The binder covers a mixed surface on its target, a DUF1801 domain-containing protein from a Chloroflexota bacterium. Loops rich in lysine and arginine, a few strand residues and several helical segments present charged, polar and hydrophobic side chains.

Target sequence: MADPQQLAQVFLDLRAILQKYGTKLGVSVDKSDQYVLQPPDVPELHKMGFFAGLQVRKNYVSFHLAPVYVDPTLLEEISPTLKKRMQGKSCFNFAKVDAALFAEMDELTARSLERFSRQRP

The binder is a 64-residue miniprotein with two helices joined by a long loop.

Starting sequence: SLKEKADKLQKLMEAYEDLFEALYGDIYDDDEPVPPPSNNPELEKLQKQIDATMKQIYAYIMNQ

In silico complex, binder last:
């Protein structure tokens, strides 16, 4: 059973990753338990309705990253440990603070935005 | 319409997240692999519906 104070810290640490893009992409939800970035203006992502989103759940924080659904090759370089945290095709779950995994998420998020920015004419 | 399919996609994704939490949320453990959708028929059905809806959205976009 997860520690609520640790879940709050997990949320804050992951939110810091996404907040770097808030001005560029726009923030559609900014609550104490949810943070969602709008998608870039790329058809594949625009129709999903978000770029990335965080949601505090009962015992974990979910980190949704829409680009990895659209282009699974983004996942080729992630560690086996991070891959084990995946729920479905675009979500990563965390119950504990893990600076190494959060650094991987930071890098993956940056690659995801770069990949879809290059598709613009 | 495209709006109807986008709304459907959002509802299916929310349903998937809610069902996953209902099934596994109380026993969630970072040290264990996340159960795949194939371990539960209803999650697997939702994943297939999400994939099919996304495919329909792409078909609408490509046929303009």
């Amino acid at each position: 059973m997860a520690d609520p104070q640790q879940l709050a810290q997990v949320f804050l640490d992951l939110r810091a990753i996404l907040q770097k893009y808030g001005t560029k992409l726009g923030v559609s939800v900014d609550k104490s338990d949810q943070y969602v970035l709008q998608p870039p203006d790329v058809p594949e992502l625009h129709k999903m309705g978000f770029f990335a989103g965080l949601q505090v759940r009962k015992n974990y924080v979910s980190f949704h990253l829409a680009p990895v659904y659209v282009d699974p090759t983004l996942l080729e370089e992630i560690s086996p440990t991070l891959k084990k945290r995946m729920q479905g095709k675009s979500c990563f779950n965390f119950a504990k603070v893990d600076a190494a995994l959060f650094a991987e998420m930071d890098e993956l998020t940056a690659r995801s935005l770069e990949r879809f920015s290059r598709q613009r004419p | 319409s495209l709006k109807e399919k986008a709304d459907k996609l959002q509802k299916l994704m929310e349903a998937y997240e809610d069902l996953f939490e209902a099934l596994y949320g109380d026993i969630y453990d970072d040290d264990e692999p996340v159960p795949p959708p194939s371990n539960n028929p209803e999650l697997e059905k939702l994943q297939k519906q999400i994939d099919a809806t996304m495919k329909q959205i792409y078909a609408y976009i490509m046929n303009q």

None of these binders was made or assayed; their structures and binding effects are all computed. Each mutant is compared with the parent, the best design up to that point.

## Mutant 1: Gln47Lys

Problem: Gln47, in the binder's second helix, rests against target Lys89. What does Gln47Lys do?

Solution: Predicted binding is weaker, and the parent stays. The mutant cannot be placed reliably, but repulsion between the two lysines is a plausible cause.

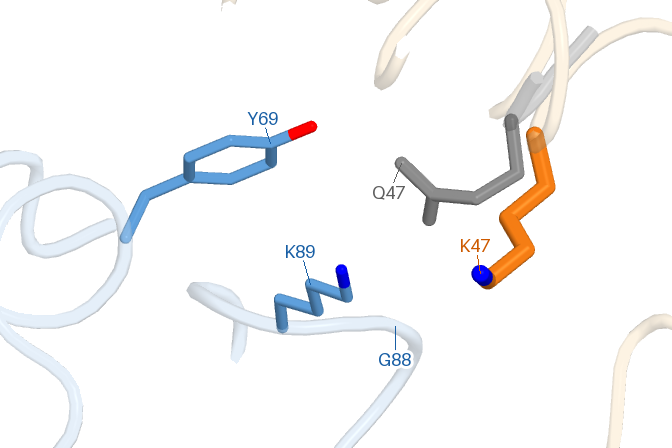
Gln47Lys, with the old side chain in gray, the new one in orange, and target Tyr69, Gly88 and Lys89 in blue. Each close-up shows one of several predicted models, with close polar atoms joined by dashes; the text goes by what most predictions agree on, which may be fewer bonds.

## Mutant 2: Tyr28Asn

Problem: Tyr28, in the binder's loop, lies against target Tyr60, Asn93 and Ala95 and hydrogen-bonds to the Asn93 backbone. How does Tyr28Asn fare?

Solution: It is strongly disfavored by the calculation and is dropped. Its binding geometry is uncertain, but asparagine is probably too small to replace the ring's contacts.

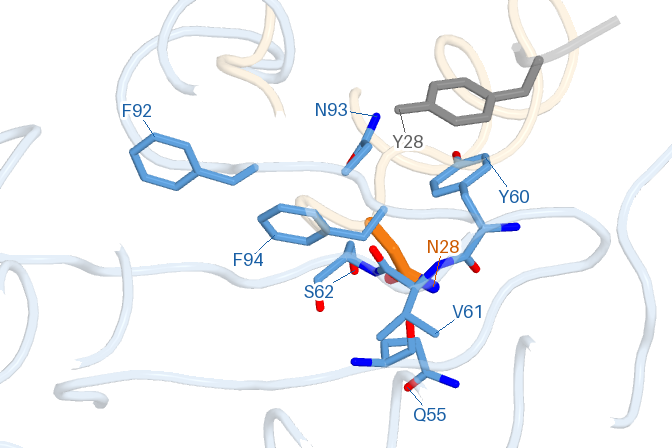
Tyr28Asn laid onto the parent's pose, near target Tyr60, Asn93 and Phe94.

## Mutant 3: Phe20Leu

Problem: Phe20, in the binder's first helix, contacts target Tyr60 and Gln87. What follows from Phe20Leu?

Solution: The edit is expected to hurt, so Phe20 stays. No dependable model of the complex emerges; leucine, although hydrophobic, may fill this space less well than a flat ring.

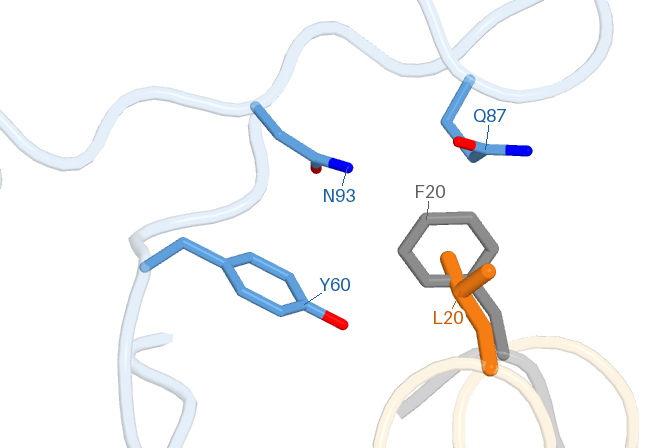
Phe20Leu beside target Tyr60, Gln87 and Asn93.

## Mutant 4: Ile57Gln

Problem: Ile57, in the binder's second helix, leans on target Lys47. How does Ile57Gln compare?

Solution: Predicted binding is essentially unchanged, and the parent is retained. Glutamine also reaches Lys47, suggesting that this contact does not require a strictly hydrophobic residue.

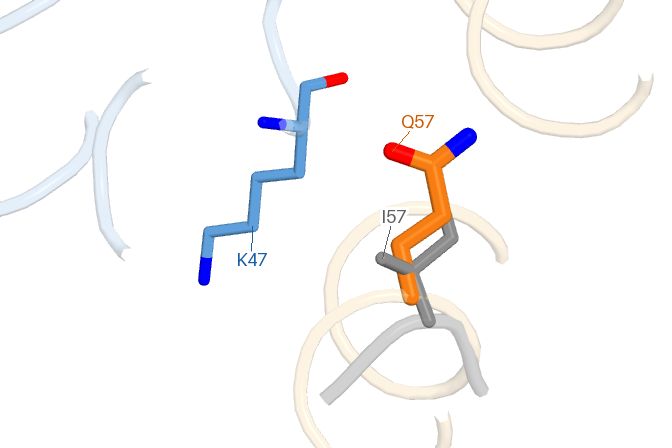
Ile57Gln beside target Lys47.

## Mutant 5: Leu2Ile

Problem: Leu2, at the start of the binder's first helix, also touches target Lys47. What comes of Leu2Ile?

Solution: It is favored by the calculation, and this mutant becomes the parent. Isoleucine touches the same lysine, so the contacts do not explain the gain.

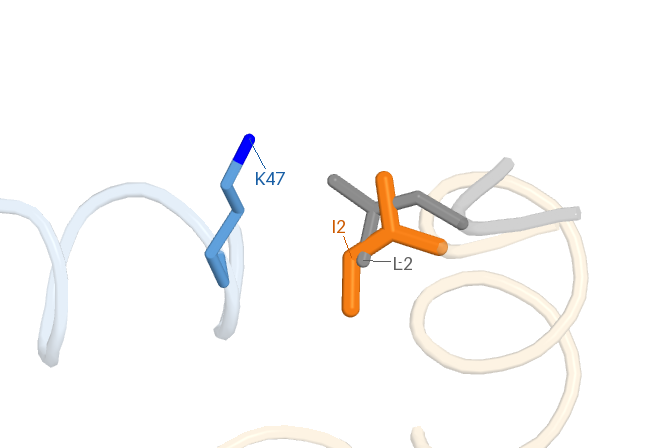
Leu2Ile beside target Lys47.

## Mutant 6: Gly25Glu

Problem: Gly25, in the binder's loop, hydrogen-bonds through its backbone to target Asn59. What is the effect of Gly25Glu?

Solution: It is computed to be unfavorable, and glycine stays. Glutamate keeps the backbone bond and forms a salt bridge with target Lys58. Among other shifts, however, binder Asp26 loses its own bridge to Lys58, and binder Tyr28 loses its hydrogen bond to target Asn93. The new charge appears to displace an existing partner.

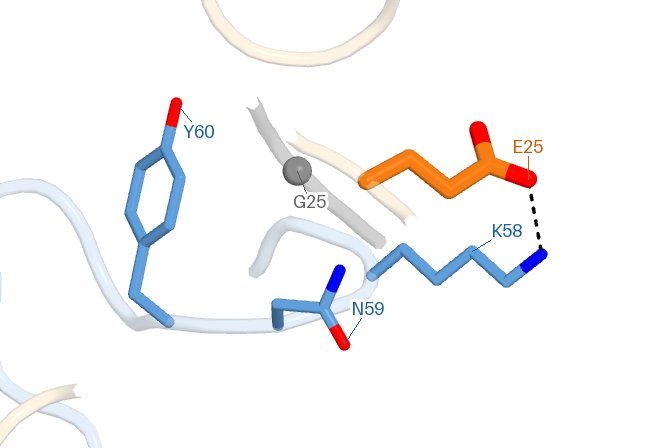
Gly25Glu with target Lys58, Asn59 and Tyr60.

## Mutant 7: Val34Gln

Problem: Val34, in the binder's loop, lies along target Arg85, Met86 and Gln87 and shares a backbone hydrogen bond with target Lys84. How does Val34Gln fare?

Solution: It is expected to enhance affinity and is carried forward. Glutamine still lies along Arg85, Met86 and Gln87 but lacks the backbone bond. Binder Pro33 now meets target Lys84, while binder Phe20 parts from target Tyr60. A longer, polar side chain may suit this largely polar stretch, though the contacts offer no clear explanation.

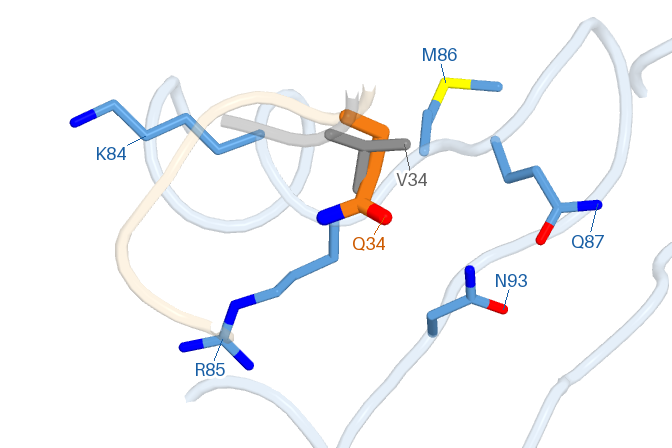
Val34Gln with target Lys84, Arg85, Met86, Gln87 and Asn93.

## Mutant 8: Met54Trp

Problem: Met54, in the binder's second helix, sits against target Met48 and Tyr69. What does Met54Trp do?

Solution: Predicted binding is much stronger, making this the new parent. Tryptophan keeps those neighbors and adds target Glu44, Lys47 and Val70, although binder Ile2 and Leu9 lose touch with target Lys47 and Met48, respectively. The broad indole ring probably covers nonpolar surface that slender methionine leaves exposed.

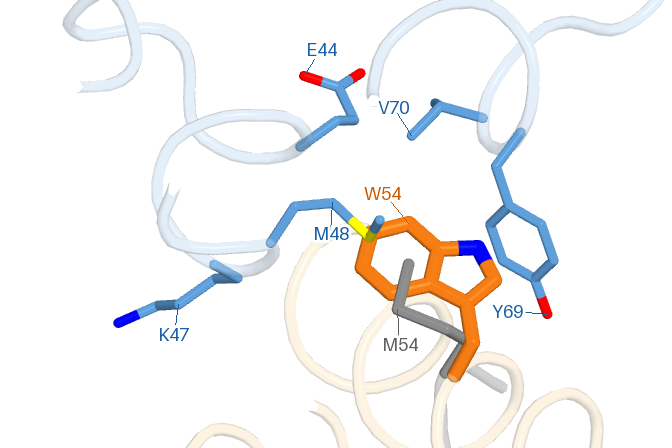
Met54Trp among target Glu44, Lys47, Met48, Tyr69 and Val70.

## Mutant 9: Gln34Asp

Problem: In the current parent, loop residue Gln34 contacts target Arg85 and Met86 and hydrogen-bonds to target Asn93. What follows from Gln34Asp?

Solution: It is expected to reduce affinity sharply, so glutamine stays. Aspartate keeps Met86 and the Asn93 bond but trades Arg85 for target Gln87, and some contacts are gained elsewhere. These changes do not account for so large a loss; partly burying a charge is one possible cost.

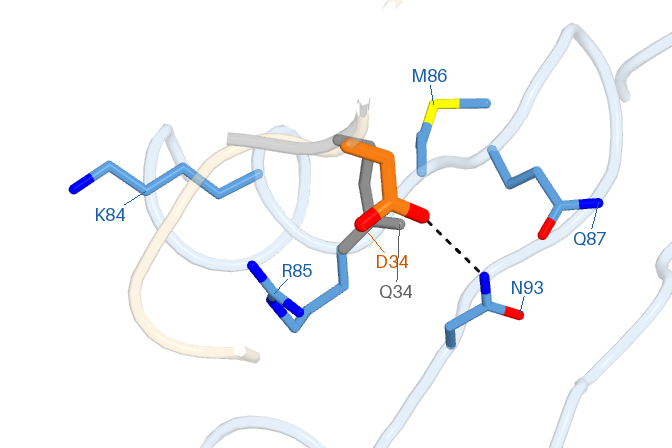
Gln34Asp with target Arg85, Met86, Gln87 and Asn93.

## Mutant 10: Asp26Glu

Problem: Asp26, in the binder's loop, forms a salt bridge with target Lys58. How does Asp26Glu compare?

Solution: It is computed to be about neutral and is not adopted. Glutamate keeps the bridge and also lies against the lysine, so either acid seems to serve.

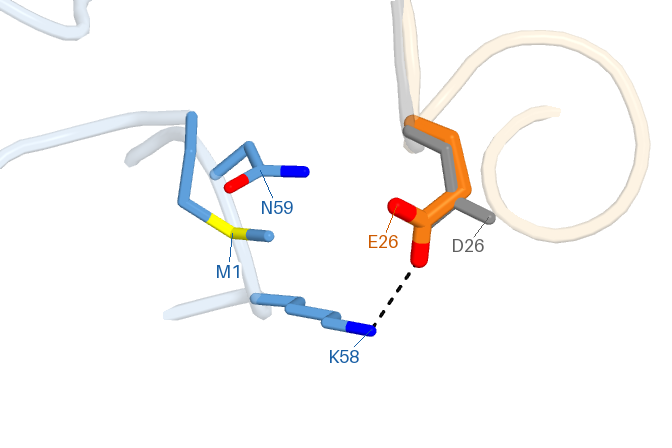
Asp26Glu near target Lys58 and Asn59.

## Mutant 11: Gly25Glu

Problem: The backbone of binder Gly25 still bonds to target Asn59. What does Gly25Glu do now that the parent carries Gln34 and Trp54?

Solution: It is heavily disfavored by the calculation and is discarded. Glutamate again takes target Lys58 from binder Asp26, and this time the Asn59 bond disappears. Binder Asp30 and Asp31 also lose their salt bridges to target Arg85 and Lys96. Both attempts suggest that glycine's flexibility helps the loop position its other residues.

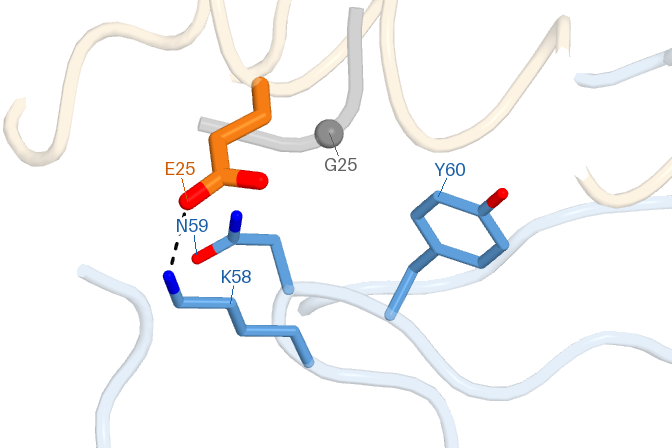
Gly25Glu beside target Lys58, Asn59 and Tyr60.

## Mutant 12: Asp30Val

Problem: Asp30, in the binder's loop, nestles against target Arg85, Phe94 and Ala95. It makes a salt bridge and a backbone hydrogen bond with Arg85, and bonds to the target backbone at Ala95 and Lys96. What comes of Asp30Val?

Solution: Predicted binding is weaker, and Asp30 stays. Valine merely rests against Ala95 and Lys96, and binder Gln34 loses its bond to target Asn93. The likely cause is that a hydrocarbon side chain cannot replace the carboxylate's polar interactions.

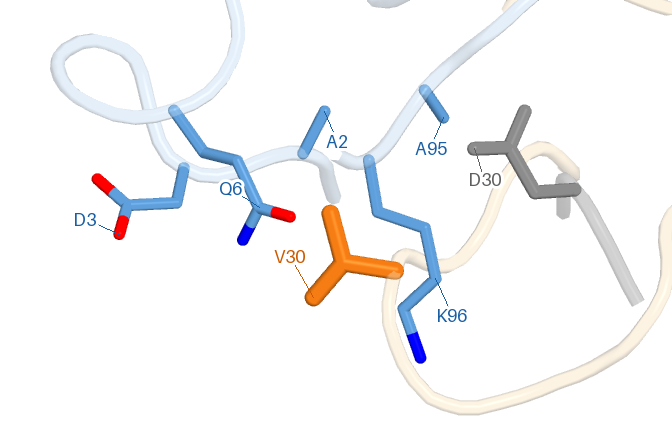
Asp30Val, with the parent laid onto the mutant's pose, near target Ala95 and Lys96.

## Mutant 13: Asp18Tyr

Problem: Asp18, in the binder's first helix, forms a salt bridge with target Arg57. How does Asp18Tyr fare?

Solution: Predicted affinity is about the same, and the parent stands. Tyrosine finds no lasting partner, while binder Ile61 gains contact with target Glu44. The bridge seems dispensable, perhaps because binder Glu21 also pairs with Arg57.

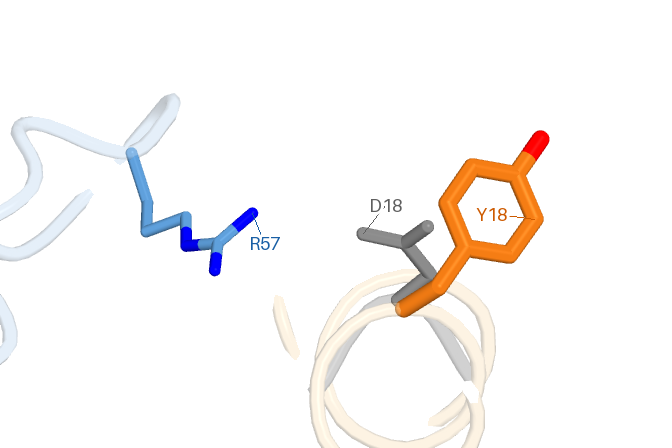
Asp18Tyr beside target Arg57.

## Mutant 14: Tyr28Arg

Problem: Binder loop residue Tyr28 still contacts target Tyr60, Asn93 and Ala95 and bonds to the Asn93 backbone. What is the effect of Tyr28Arg?

Solution: It is computed to be highly unfavorable and is dropped. As with asparagine, the mutant's placement is uncertain. Neither a short nor a long polar residue substitutes, which suggests that the site depends on tyrosine's ring and hydrogen bond.

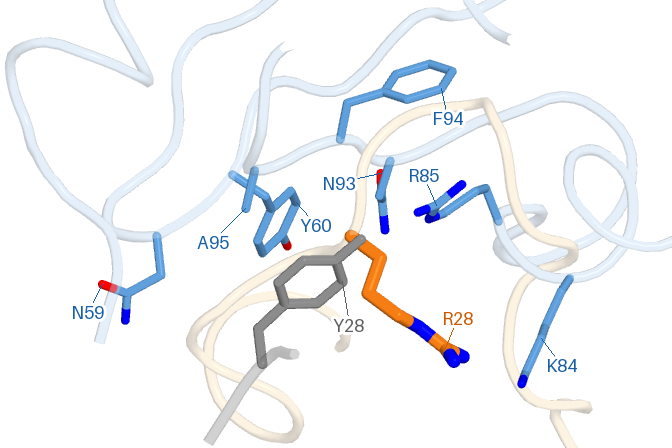
Tyr28Arg laid onto the parent's pose, near target Tyr60, Arg85, Asn93 and Ala95.

## Mutant 15: Glu21His

Problem: Glu21, in the binder's first helix, lies against target Arg57 and Tyr60, forms a salt bridge with Arg57 and hydrogen-bonds to the backbone of target Lys58. What does Glu21His do?

Solution: Predicted binding is far weaker, so Glu21 stays. Histidine makes no persistent contact with the target, probably because it lacks the negative charge and geometry to engage both the arginine and the backbone.

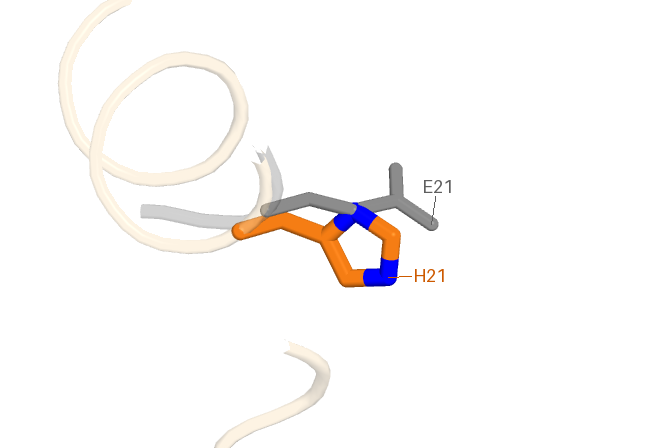
Glu21His, with the parent laid onto the mutant's pose and no target residue close enough to draw.

## Mutant 16: Glu32Ile

Problem: Glu32, in the binder's loop, grazes target Lys84. What follows from Glu32Ile?

Solution: The edit is expected to make little difference and is not kept. Isoleucine likewise only brushes Lys84, and binder Gln34 loses contact with target Arg85. Position 32 seems too peripheral to matter much.

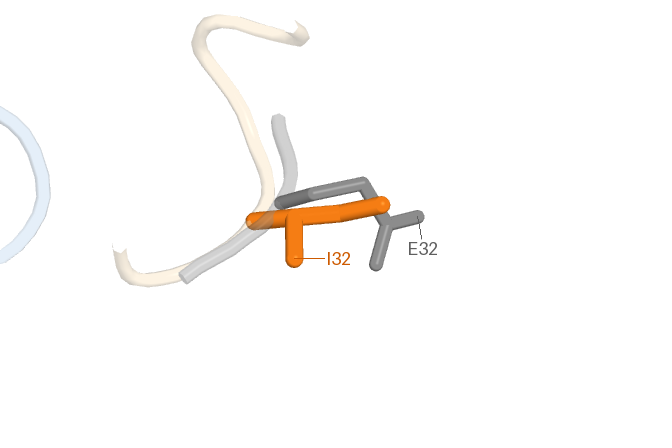
Glu32Ile, with no target residue near enough to show.

## Mutant 17: Trp54Phe

Problem: Trp54, in the binder's second helix, contacts target Glu44, Lys47, Met48, Tyr69 and Val70. How does Trp54Phe compare?

Solution: It is expected to reduce affinity, and tryptophan stays. Phenylalanine no longer reaches Glu44 or Lys47, although binder Gln10 gains a hydrogen bond to the backbone of target Met48. Taken with methionine, this suggests that breadth matters here and aromatic character alone is not enough.

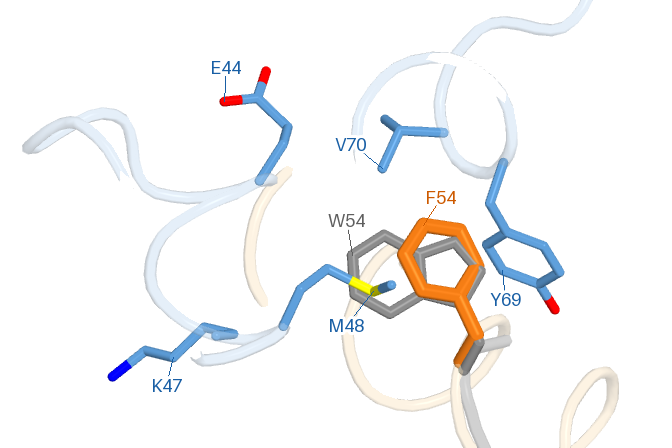
Trp54Phe among target Glu44, Lys47, Met48, Tyr69 and Val70.

## The resulting design

The best design carries Leu2Ile, Val34Gln and Met54Trp. Its predicted binding is much stronger than that of the starting design, and its interface is modelled with confidence.

Final sequence: SIKEKADKLQKLMEAYEDLFEALYGDIYDDDEPQPPPSNNPELEKLQKQIDATWKQIYAYIMNQ

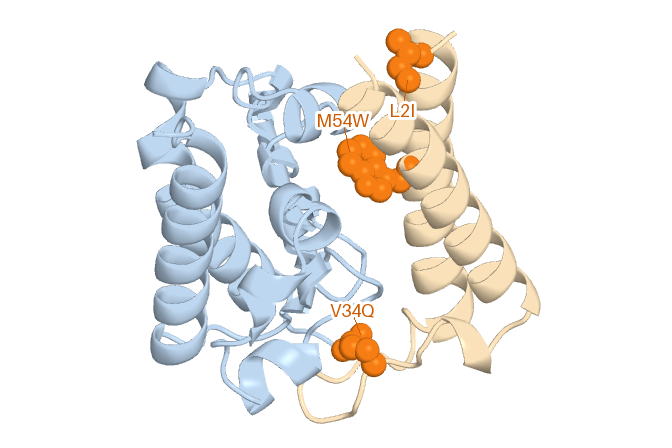
The final complex, with the target in pale blue, the binder in pale orange, and the side chains changed from the start as orange spheres.

Against this target, the predictions favor a broad aromatic at binder position 54, where tryptophan covers the helical patch around target Met48 and Tyr69. They also favor binder Phe20 beside target Gln87, and binder Tyr28 against target Tyr60 and Asn93. Acids are preferred at binder positions 21 and 30, where each combines a salt bridge to a target arginine with hydrogen bonding to the target backbone. Glutamine is favored over valine or aspartate at binder position 34, and isoleucine over leucine at position 2, for less clear reasons.

Binder positions 18, 26, 32 and 57 each tolerate the substitution tried. The calculations argue against shrinking or removing the three aromatics above, removing those two anchoring acids, placing a lysine beside target Lys89, or replacing binder Gly25 with an acid that competes for an already paired lysine.